The starting design is a 70-residue minibinder that lays its first and third helices against a mostly helical face of glutamyl-tRNA(Gln) amidotransferase subunit E (GatE), from environmental samples. The target sequence may be just one domain of that protein.

Target sequence: MKIKNSPNFVASILCSSITNLERKGLDAMLLKPEHIIESFELLASGKIPKESLEIIFESIMSGKSENVSIAMQSTDVSSMDEAELNRILDKIIQNNMDLVKERGEHAVVTLMGIAMKEVRGKASGKMVNDLLRKKVSEL

Starting design: SEEEIDRELERQAEERARRLAEMSPEERERLLRAYERRIRRHSRDPEEEARALHRLRLPGEVLNTLFENQ

Predicted structure:
């Protein structure tokens, strides 16, 4: 499900998140309008979750990332929502059920390779691994 | 306490954000220009002036771009 951007929502995030990050000592001058606009467009299209906004802003304001694309690659919290992640992982397990039946928990190693290609940069490897192990164990 | 001060500053920032979001693009622009003149007249330090102008301009520019025709 996509998150709708409204003027009130956007303004609230801008004022609260930038203020929060400045209190941590980060440099708001590094955060430009194009960074913010791209981030909200990604949110509206469903490519990143709401929780990623402040993390992207933090990476840029700390000077670690020059732009949104690099920030998304360098952080492990540019994540899809849990429902979408669960749907992707369920589909991967379903498409590889023979492997899971044969190998049990050892199938997770192979499934991780497939899953990380699908979620690339939108979920942490730890989160994906933990969820895959849980789902396989429940079969 | 410092926690109470931090919560109040965040609440004030959210209130300013709500007011900005309710303004038309034209009203935002008028208010922006008045505040820019005030900042430039009262700033003692070019770096602090640049930071104040940056913080002033960010929300309106983003809102105008994301919601232009609204």
């Amino acid at each position: 499900m996509k998150i709708k951007n409204s003027p009130n929502f956007v303004a609230s995030i801008l004022c609260s998140s930038i203020t929060n990050l400045e209190r941590k000592g980060l440099d708001a001058m590094l955060l430009k309008p194009e960074h913010i606009i791209e981030s909200f467009e990604l949110l509206a299209s469903g490519k990143i979750p709401k929780e990623s906004l402040e993390i992207i802003f933090e990476s840029i304001m700390s000077g670690k990332s020059e732009n949104v694309s690099i920030a998304m690659q360098s952080t492990d919290v540019s994540s899809m929502d849990e429902a979408e992640l669960n749907r992707i992982l369920d589909k991967i397990i379903q498409n590889n059920m023979d492997l899971v039946k044969e190998r049990g928990e050892h199938a997770v190693v192979t499934l991780m390779g497939i899953a990380m290609k699908e979620v690339r940069g939108k979920a942490s490897g730890k989160m994906v691994n933990d969820l895959l192990r849980k789902k396989v164990s429940e079969l | 306490s410092e926690e109470e001060i931090d919560r109040e500053l965040e609440r004030q920032a959210e209130e300013r954000a709500r007011r900005l979001a309710e303004m038309s693009p034209e009203e935002r622009e008028r208010l922006l220009r008045a505040y820019e003149r005030r900042i430039r007249r009262h700033s003692r330090d070019p770096e602090e002036e640049a930071r104040a102008l940056h913080r002033l301009r960010l929300p309106g520019e983003v809102l105008n771009t994301l919601f232009e025709n609204q």

The binder's third helix sets Leu58, Val62, Leu63 and Leu66 on a nonpolar patch that includes the target's Val10, Pro33, Ile36, Ile37 and Phe40, while its Arg51 and Arg55 form salt bridges with the target's Asp27 and Glu22. The first helix contributes small alanines, and a closing loop carries Phe67. Every structure and binding effect described here is computed, and none has been measured. Each candidate is built from and compared with the current lead, initially the starting design.

The first candidate combines Glu10Leu and Phe67Ser. In the binder's first helix, Glu10 only grazes the target's Ser16, while Phe67 covers the target's Asn5, Ser6, Pro7 and Val10. Predicted binding is weaker. Leu10 now rests on the target's Ser16, but Ser67 holds no lasting contact, so the extra packing probably cannot repay the loss of a broad aromatic ring.

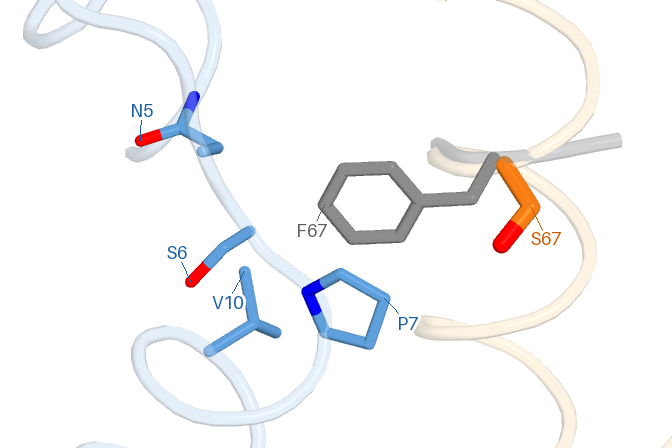
Phe67Ser beside the target's Asn5, Ser6, Pro7 and Val10, with the old side chain gray, the new one orange and target residues blue. Here and below, any dashes link polar atoms that lie close in one sampled model; the description keeps to bonds found in a majority of the models.

Asp6Glu and Leu66Pro alter a first-helix salt bridge to the target's Arg23 and a third-helix contact with its Val10 and Phe40. The result is a large predicted loss, with no reliable placement of the binder. Proline is the likelier cause, since it removes leucine's reach and a helical backbone hydrogen bond, whereas glutamate keeps the charge.

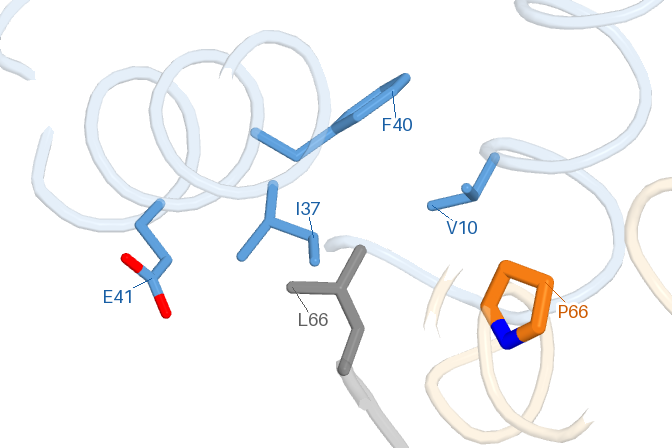
Leu66Pro, laid onto the earlier design's pose, near the target's Val10, Ile37, Phe40 and Glu41.

Ala21Tyr changes a first-helix residue lying on the target's Pro7 and Asn8. It comes with Arg55Met, where the arginine leans on the target's Ile18 and pairs with its Glu22. This candidate is expected to be a weaker binder. Met55 keeps the packing but cannot form the salt bridge, Tyr21 retains only the Pro7 contact, and the binder's Ala17 leaves the target's Cys15. Lost charge pairing or the tyrosine's bulk could be responsible.

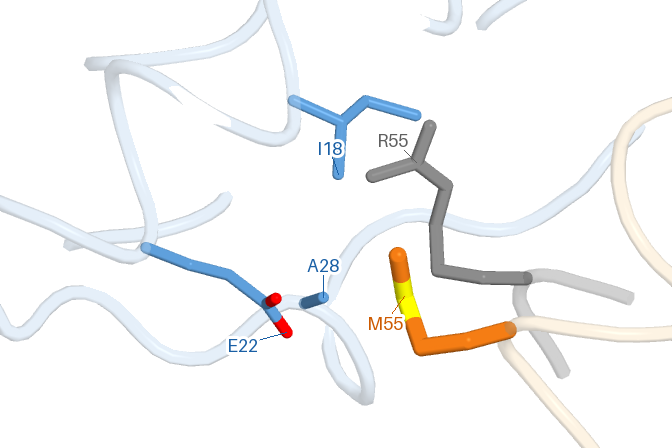
Arg55Met, with the old binder laid onto the new pose, near the target's Ile18, Glu22 and Ala28.

The next candidate carries Ala21Met, Arg51His, Val62Ile and Thr65Trp. Besides the binder's Ala21, these affect Arg51, which meets the target's Asp27 and Met29; Val62, nestled among the target's Leu14, Pro33, Ile36 and Ile37; and Thr65, also on that Ile37. Together they are predicted to diminish binding sharply, and the model cannot settle on a complex. Three side chains grow and a salt bridge is put at risk, so the cause cannot be singled out.

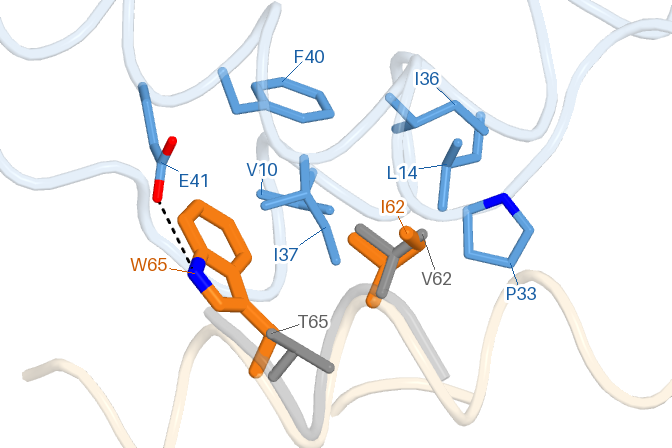
Val62Ile and Thr65Trp among the target's Leu14, Pro33, Ile36 and Ile37.

Arg51Trp and Val62Met revisit the binder's partner for the target's Asp27 and its valine in the nonpolar patch. Predicted binding is much weaker, and the docking is too uncertain to read contacts from. Tryptophan cannot pair with aspartate as arginine does, and methionine may be too long for the valine's site.

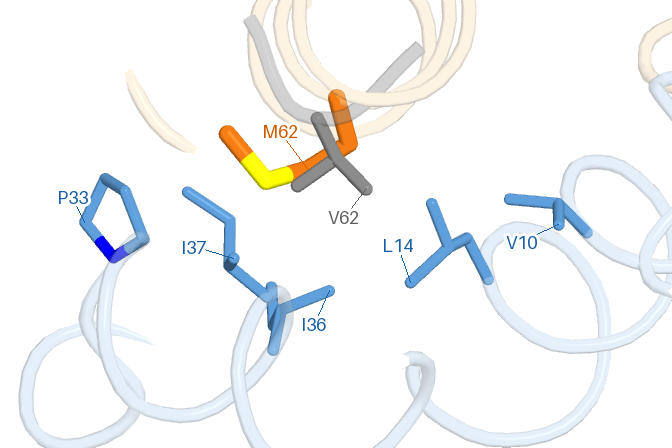
Val62Met near the target's Val10, Leu14, Pro33, Ile36 and Ile37.

Leu58Trp enlarges a residue seated on the target's Pro33 and Ile36, while Phe67Tyr adds a hydroxyl to the ring over the target's Pro7 and its neighbors. The pair is predicted to be severely damaging, leaving no trustworthy binding position. Crowding by tryptophan is plausible, although the hydroxyl may also be poorly accommodated.

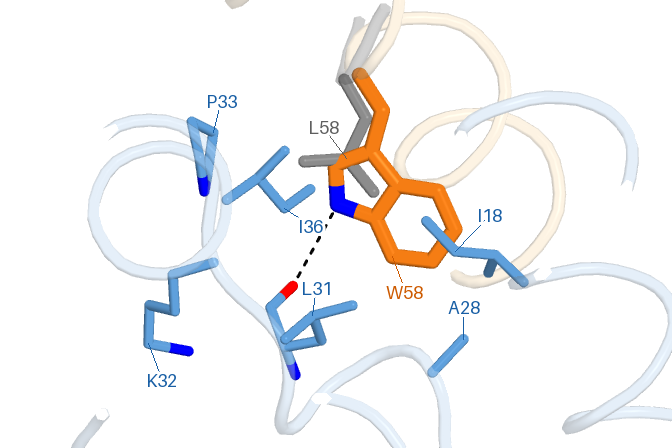
Leu58Trp beside the target's Leu31, Lys32, Pro33 and Ile36.

Ala17Ile changes a first-helix residue facing the target's Ala11 and Cys15, and Glu68Pro changes a loop residue with no regular partner. These mutations are predicted to boost binding, and the candidate becomes the current lead. Ile17 keeps the same partners, while Pro68 stays clear of the target. Contacts shift along the helix: the binder's Glu14 and Arg18 take over from Ala13 on the target's Cys15, Glu10 replaces Asp6 in the salt bridge to the target's Arg23, and Ala21 leaves the target's Asn8. Isoleucine may fill the space better, though proline could also help by stiffening the loop.

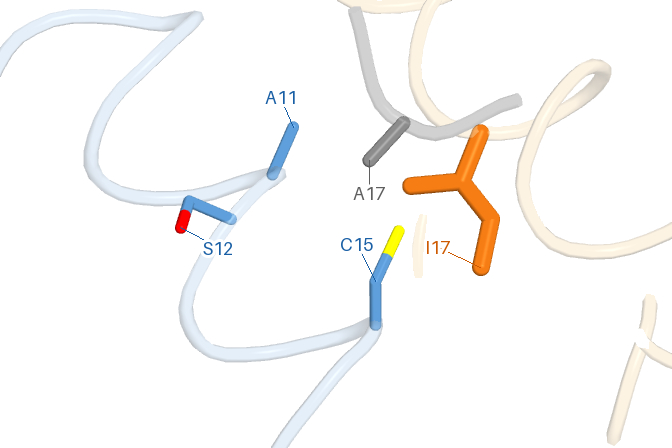
Ala17Ile against the target's Ala11, Ser12 and Cys15.

Arg28Ala trims a second-helix residue that just brushes the target's Pro7, and Gln70Met replaces the binder's last residue, which rests on that same proline. The candidate is expected to be a far weaker binder. Met70 keeps the contact and Ala28 has none, while the binder's Arg18, Ala21 and Leu58 come away from the target's Cys15, Pro7 and Lys32, respectively. The local changes hardly explain so large an effect; perhaps Arg28 supports the binder's own fold.

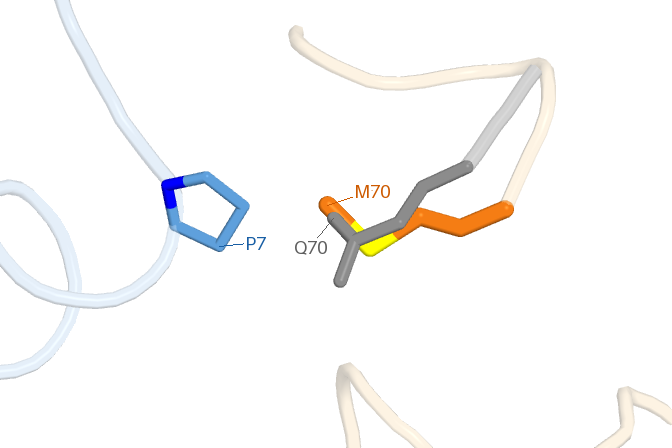
Gln70Met next to the target's Pro7.

Arg51Ser, made alone, shortens the side chain that pairs with the target's Asp27 and lies on its Met29. It brings a predicted loss. Ser51 scarcely reaches that methionine, the salt bridge is gone, and the binder's Arg18 slips off the target's Cys15. Arginine's length and charge both appear useful here, consistent with the histidine and tryptophan candidates.

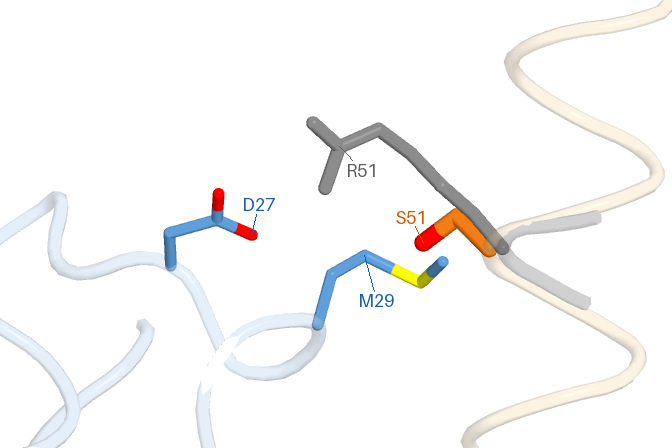
Arg51Ser near the target's Asp27 and Met29.

Ile17Trp, Ala21Glu, Val62Phe and Phe67Val arrive together. The binder's Ile17 sits on the target's Ala11 and Cys15, Ala21 and Phe67 share the target's Pro7, and Val62 meets the target's Pro33, Ile36 and Ile37. Predicted binding falls steeply, and no dependable complex emerges. Two bulky rings, a new charge beside a nonpolar residue and the removal of the loop's ring could each contribute.

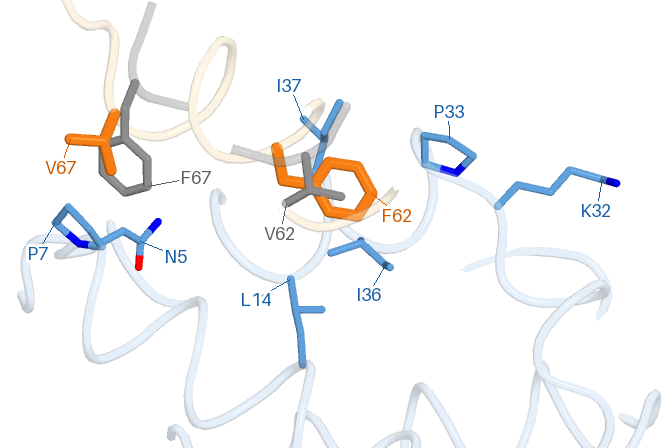
Phe67Val and Val62Phe near the target's Asn5, Pro7, Pro33, Ile36 and Ile37.

Glu61Phe and Leu66Arg both lie in the third helix, where the old residues touch the target's Pro33 and its Val10 and Phe40, respectively. The predicted loss is large, and the binder's position becomes uncertain. A charge against valine and phenylalanine is likely to be costly, though the new ring at position 61 may share the blame.

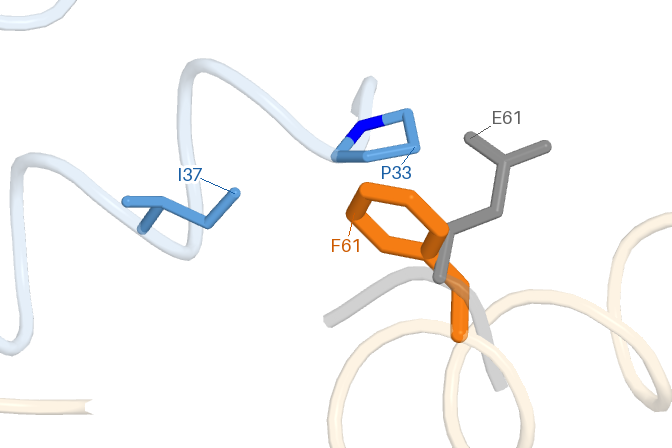
Glu61Phe beside the target's Pro33 and Ile37.

Ile17Ala restores the original residue opposite the target's Ala11 and Cys15, alongside Glu22Leu, where the binder's glutamate skims the target's Asn8. The combination is predicted to diminish binding. Ala17 keeps its partners and adds the target's Ser12, while Leu22 finds none. The binder's Asp6 and Ala21 regain their starting contacts, and its Glu14 and Arg18 leave the target's Cys15. Because Pro68 is still present, this reversal suggests that Ile17 sets how the first helix sits, although Leu22 may affect the outcome too.

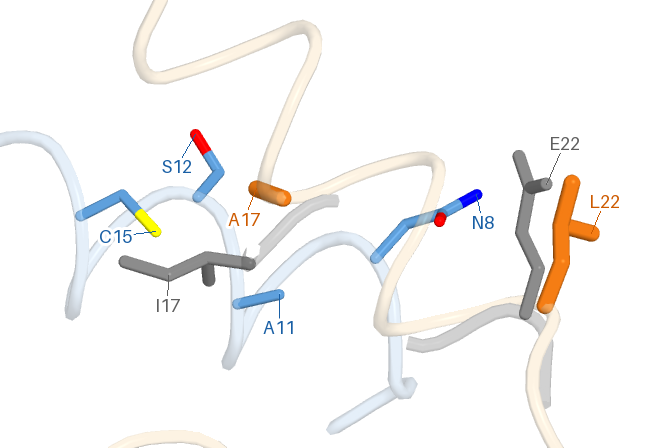
Ile17Ala and Glu22Leu facing the target's Asn8, Ala11, Ser12 and Cys15.

Glu61Asp shortens the acidic side chain on the target's Pro33 by one methylene group. This single mutation is predicted to be advantageous and is carried into the current lead. Asp61 stays on the proline, while the binder's Leu58 gains the target's Leu31 and its Leu66 gains the target's Ile37. The shorter side chain may let the third helix settle more snugly.

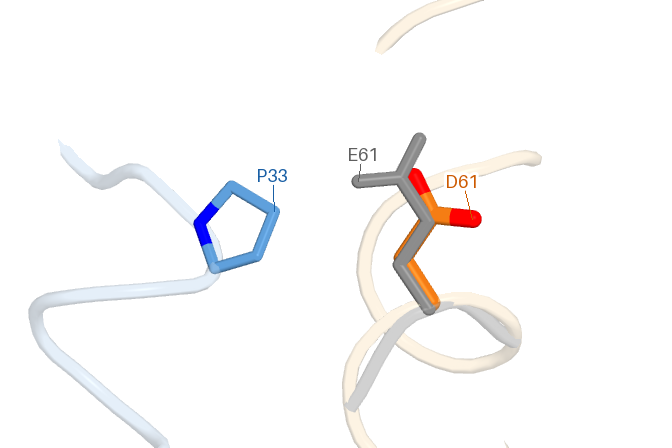
Glu61Asp against the target's Pro33.

Glu14Asp makes the same shortening in the first helix, at a residue touching the target's Cys15. It is predicted to be tolerated, with binding about unchanged, so the current lead stays. Asp14 keeps the contact and the binder's Glu10 reaches the target's Thr19, but the binder's Arg7 approaches the target's Arg23. Added packing and like-charge repulsion may roughly cancel.

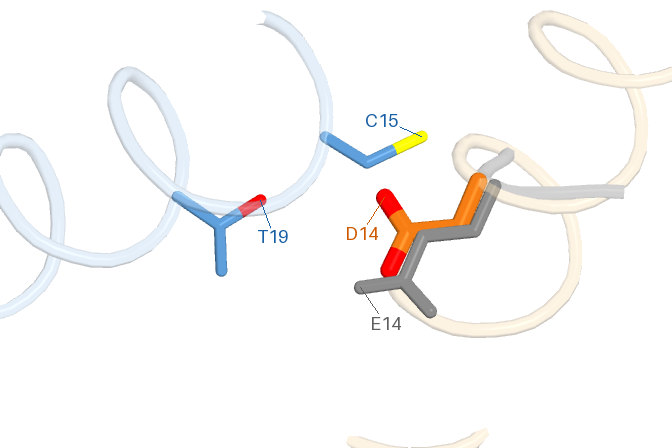
Glu14Asp near the target's Cys15 and Thr19.

Glu14Asp then appears with His54Tyr. The binder's Glu14 lies on the target's Cys15, and its third-helix His54 rests on the target's Met29 while hydrogen bonding to the backbone of the target's Ala28 and Leu31. Predicted binding is weaker. Asp14 holds its contact, and Tyr54 keeps all but the Ala28 bond, yet the binder's Leu58 and Asp61 lose the target's Leu31 and Pro33, respectively. Since Glu14Asp alone is neutral, the larger ring probably fits poorly on this version of the helix.

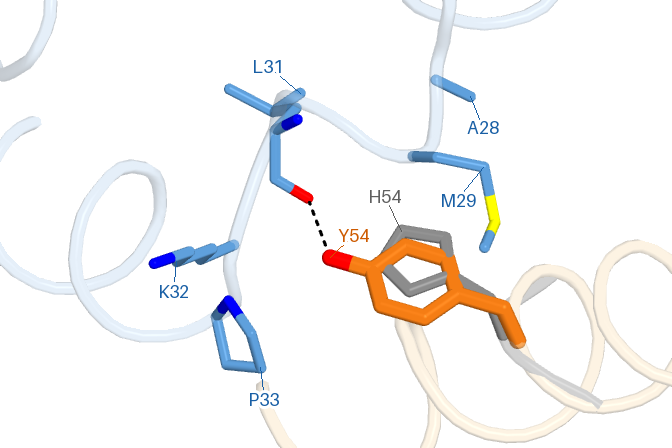
His54Tyr beside the target's Ala28, Met29 and Leu31.

Another candidate joins Glu14Asp and His54Tyr, at the sites on the target's Cys15 and around its Met29, with Arg33Gln and Pro59Ala. The binder's second-helix Arg33 has no stable target contact, and its third-helix Pro59 lightly touches the target's Leu14. This set yields a predicted gain and becomes the current lead.

Tyr54 now lies on the target's Ala28 and Met29 and hydrogen bonds to the backbone of its Met29 and Leu31. Asp14 adds a hydrogen bond to the target's Thr19, which Glu10 also touches, and Arg55 bonds to the backbone of the target's Leu14. In exchange, the binder's Arg51 gives up both its partners, Leu58 leaves the target's Leu31, and Arg7 nears the target's Arg23. Gln33 and Ala59 gain no contacts, yet one or both must account for the difference from the preceding candidate. Removing the proline may relax the helix enough to seat the tyrosine.

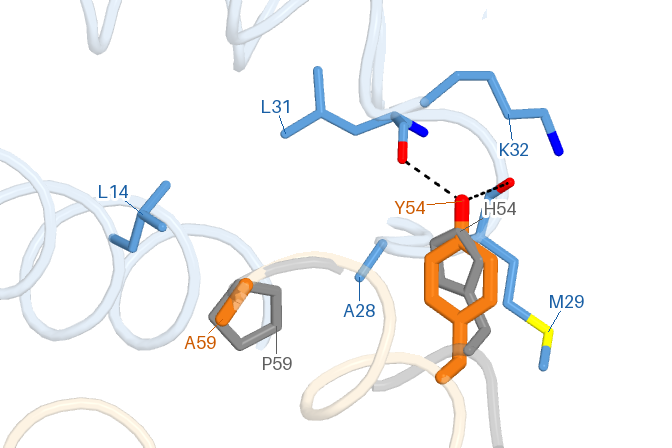
His54Tyr and Pro59Ala near the target's Leu14, Ala28, Met29 and Leu31.

That candidate is the best overall. It carries Glu14Asp, Ala17Ile, Arg33Gln, His54Tyr, Pro59Ala, Glu61Asp and Glu68Pro, its interface is modelled with confidence, and its predicted binding is far stronger than that of the starting design.

Final design: SEEEIDRELERQADERIRRLAEMSPEERERLLQAYERRIRRHSRDPEEEARALYRLRLAGDVLNTLFPNQ

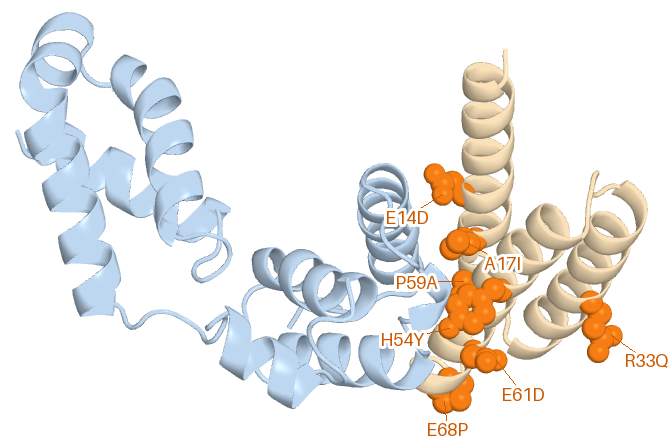
The whole final complex, with the target pale blue, the binder pale orange and side chains that differ from the start as orange spheres.

For this target, the predictions favor moderately sized nonpolar residues at binder positions 58, 62, 63 and 66, covering the target's Val10, Pro33, Ile36, Ile37 and Phe40, with phenylalanine at 67 over the target's Pro7. They also favor isoleucine at 17 against the target's Ala11 and Cys15, alanine at 21 and a short acidic residue at 61. Around this core, the best design places Arg55 against the target's Glu22, and Glu10 and Asp14 by the target's Arg23 and Thr19. Position 54 appears to need a ring that can hydrogen bond to the target's backbone, with tyrosine favored only in the company of Gln33 and Ala59. Arg51 is predicted to help while His54 is present, although its contacts vanish in the best design.

The predictions argue against enlarging the side chains at 21, 58 or 62, putting proline or a charge at 66, and replacing Arg55 or Phe67. Those warnings all come from combined mutations, so each is less certain on its own.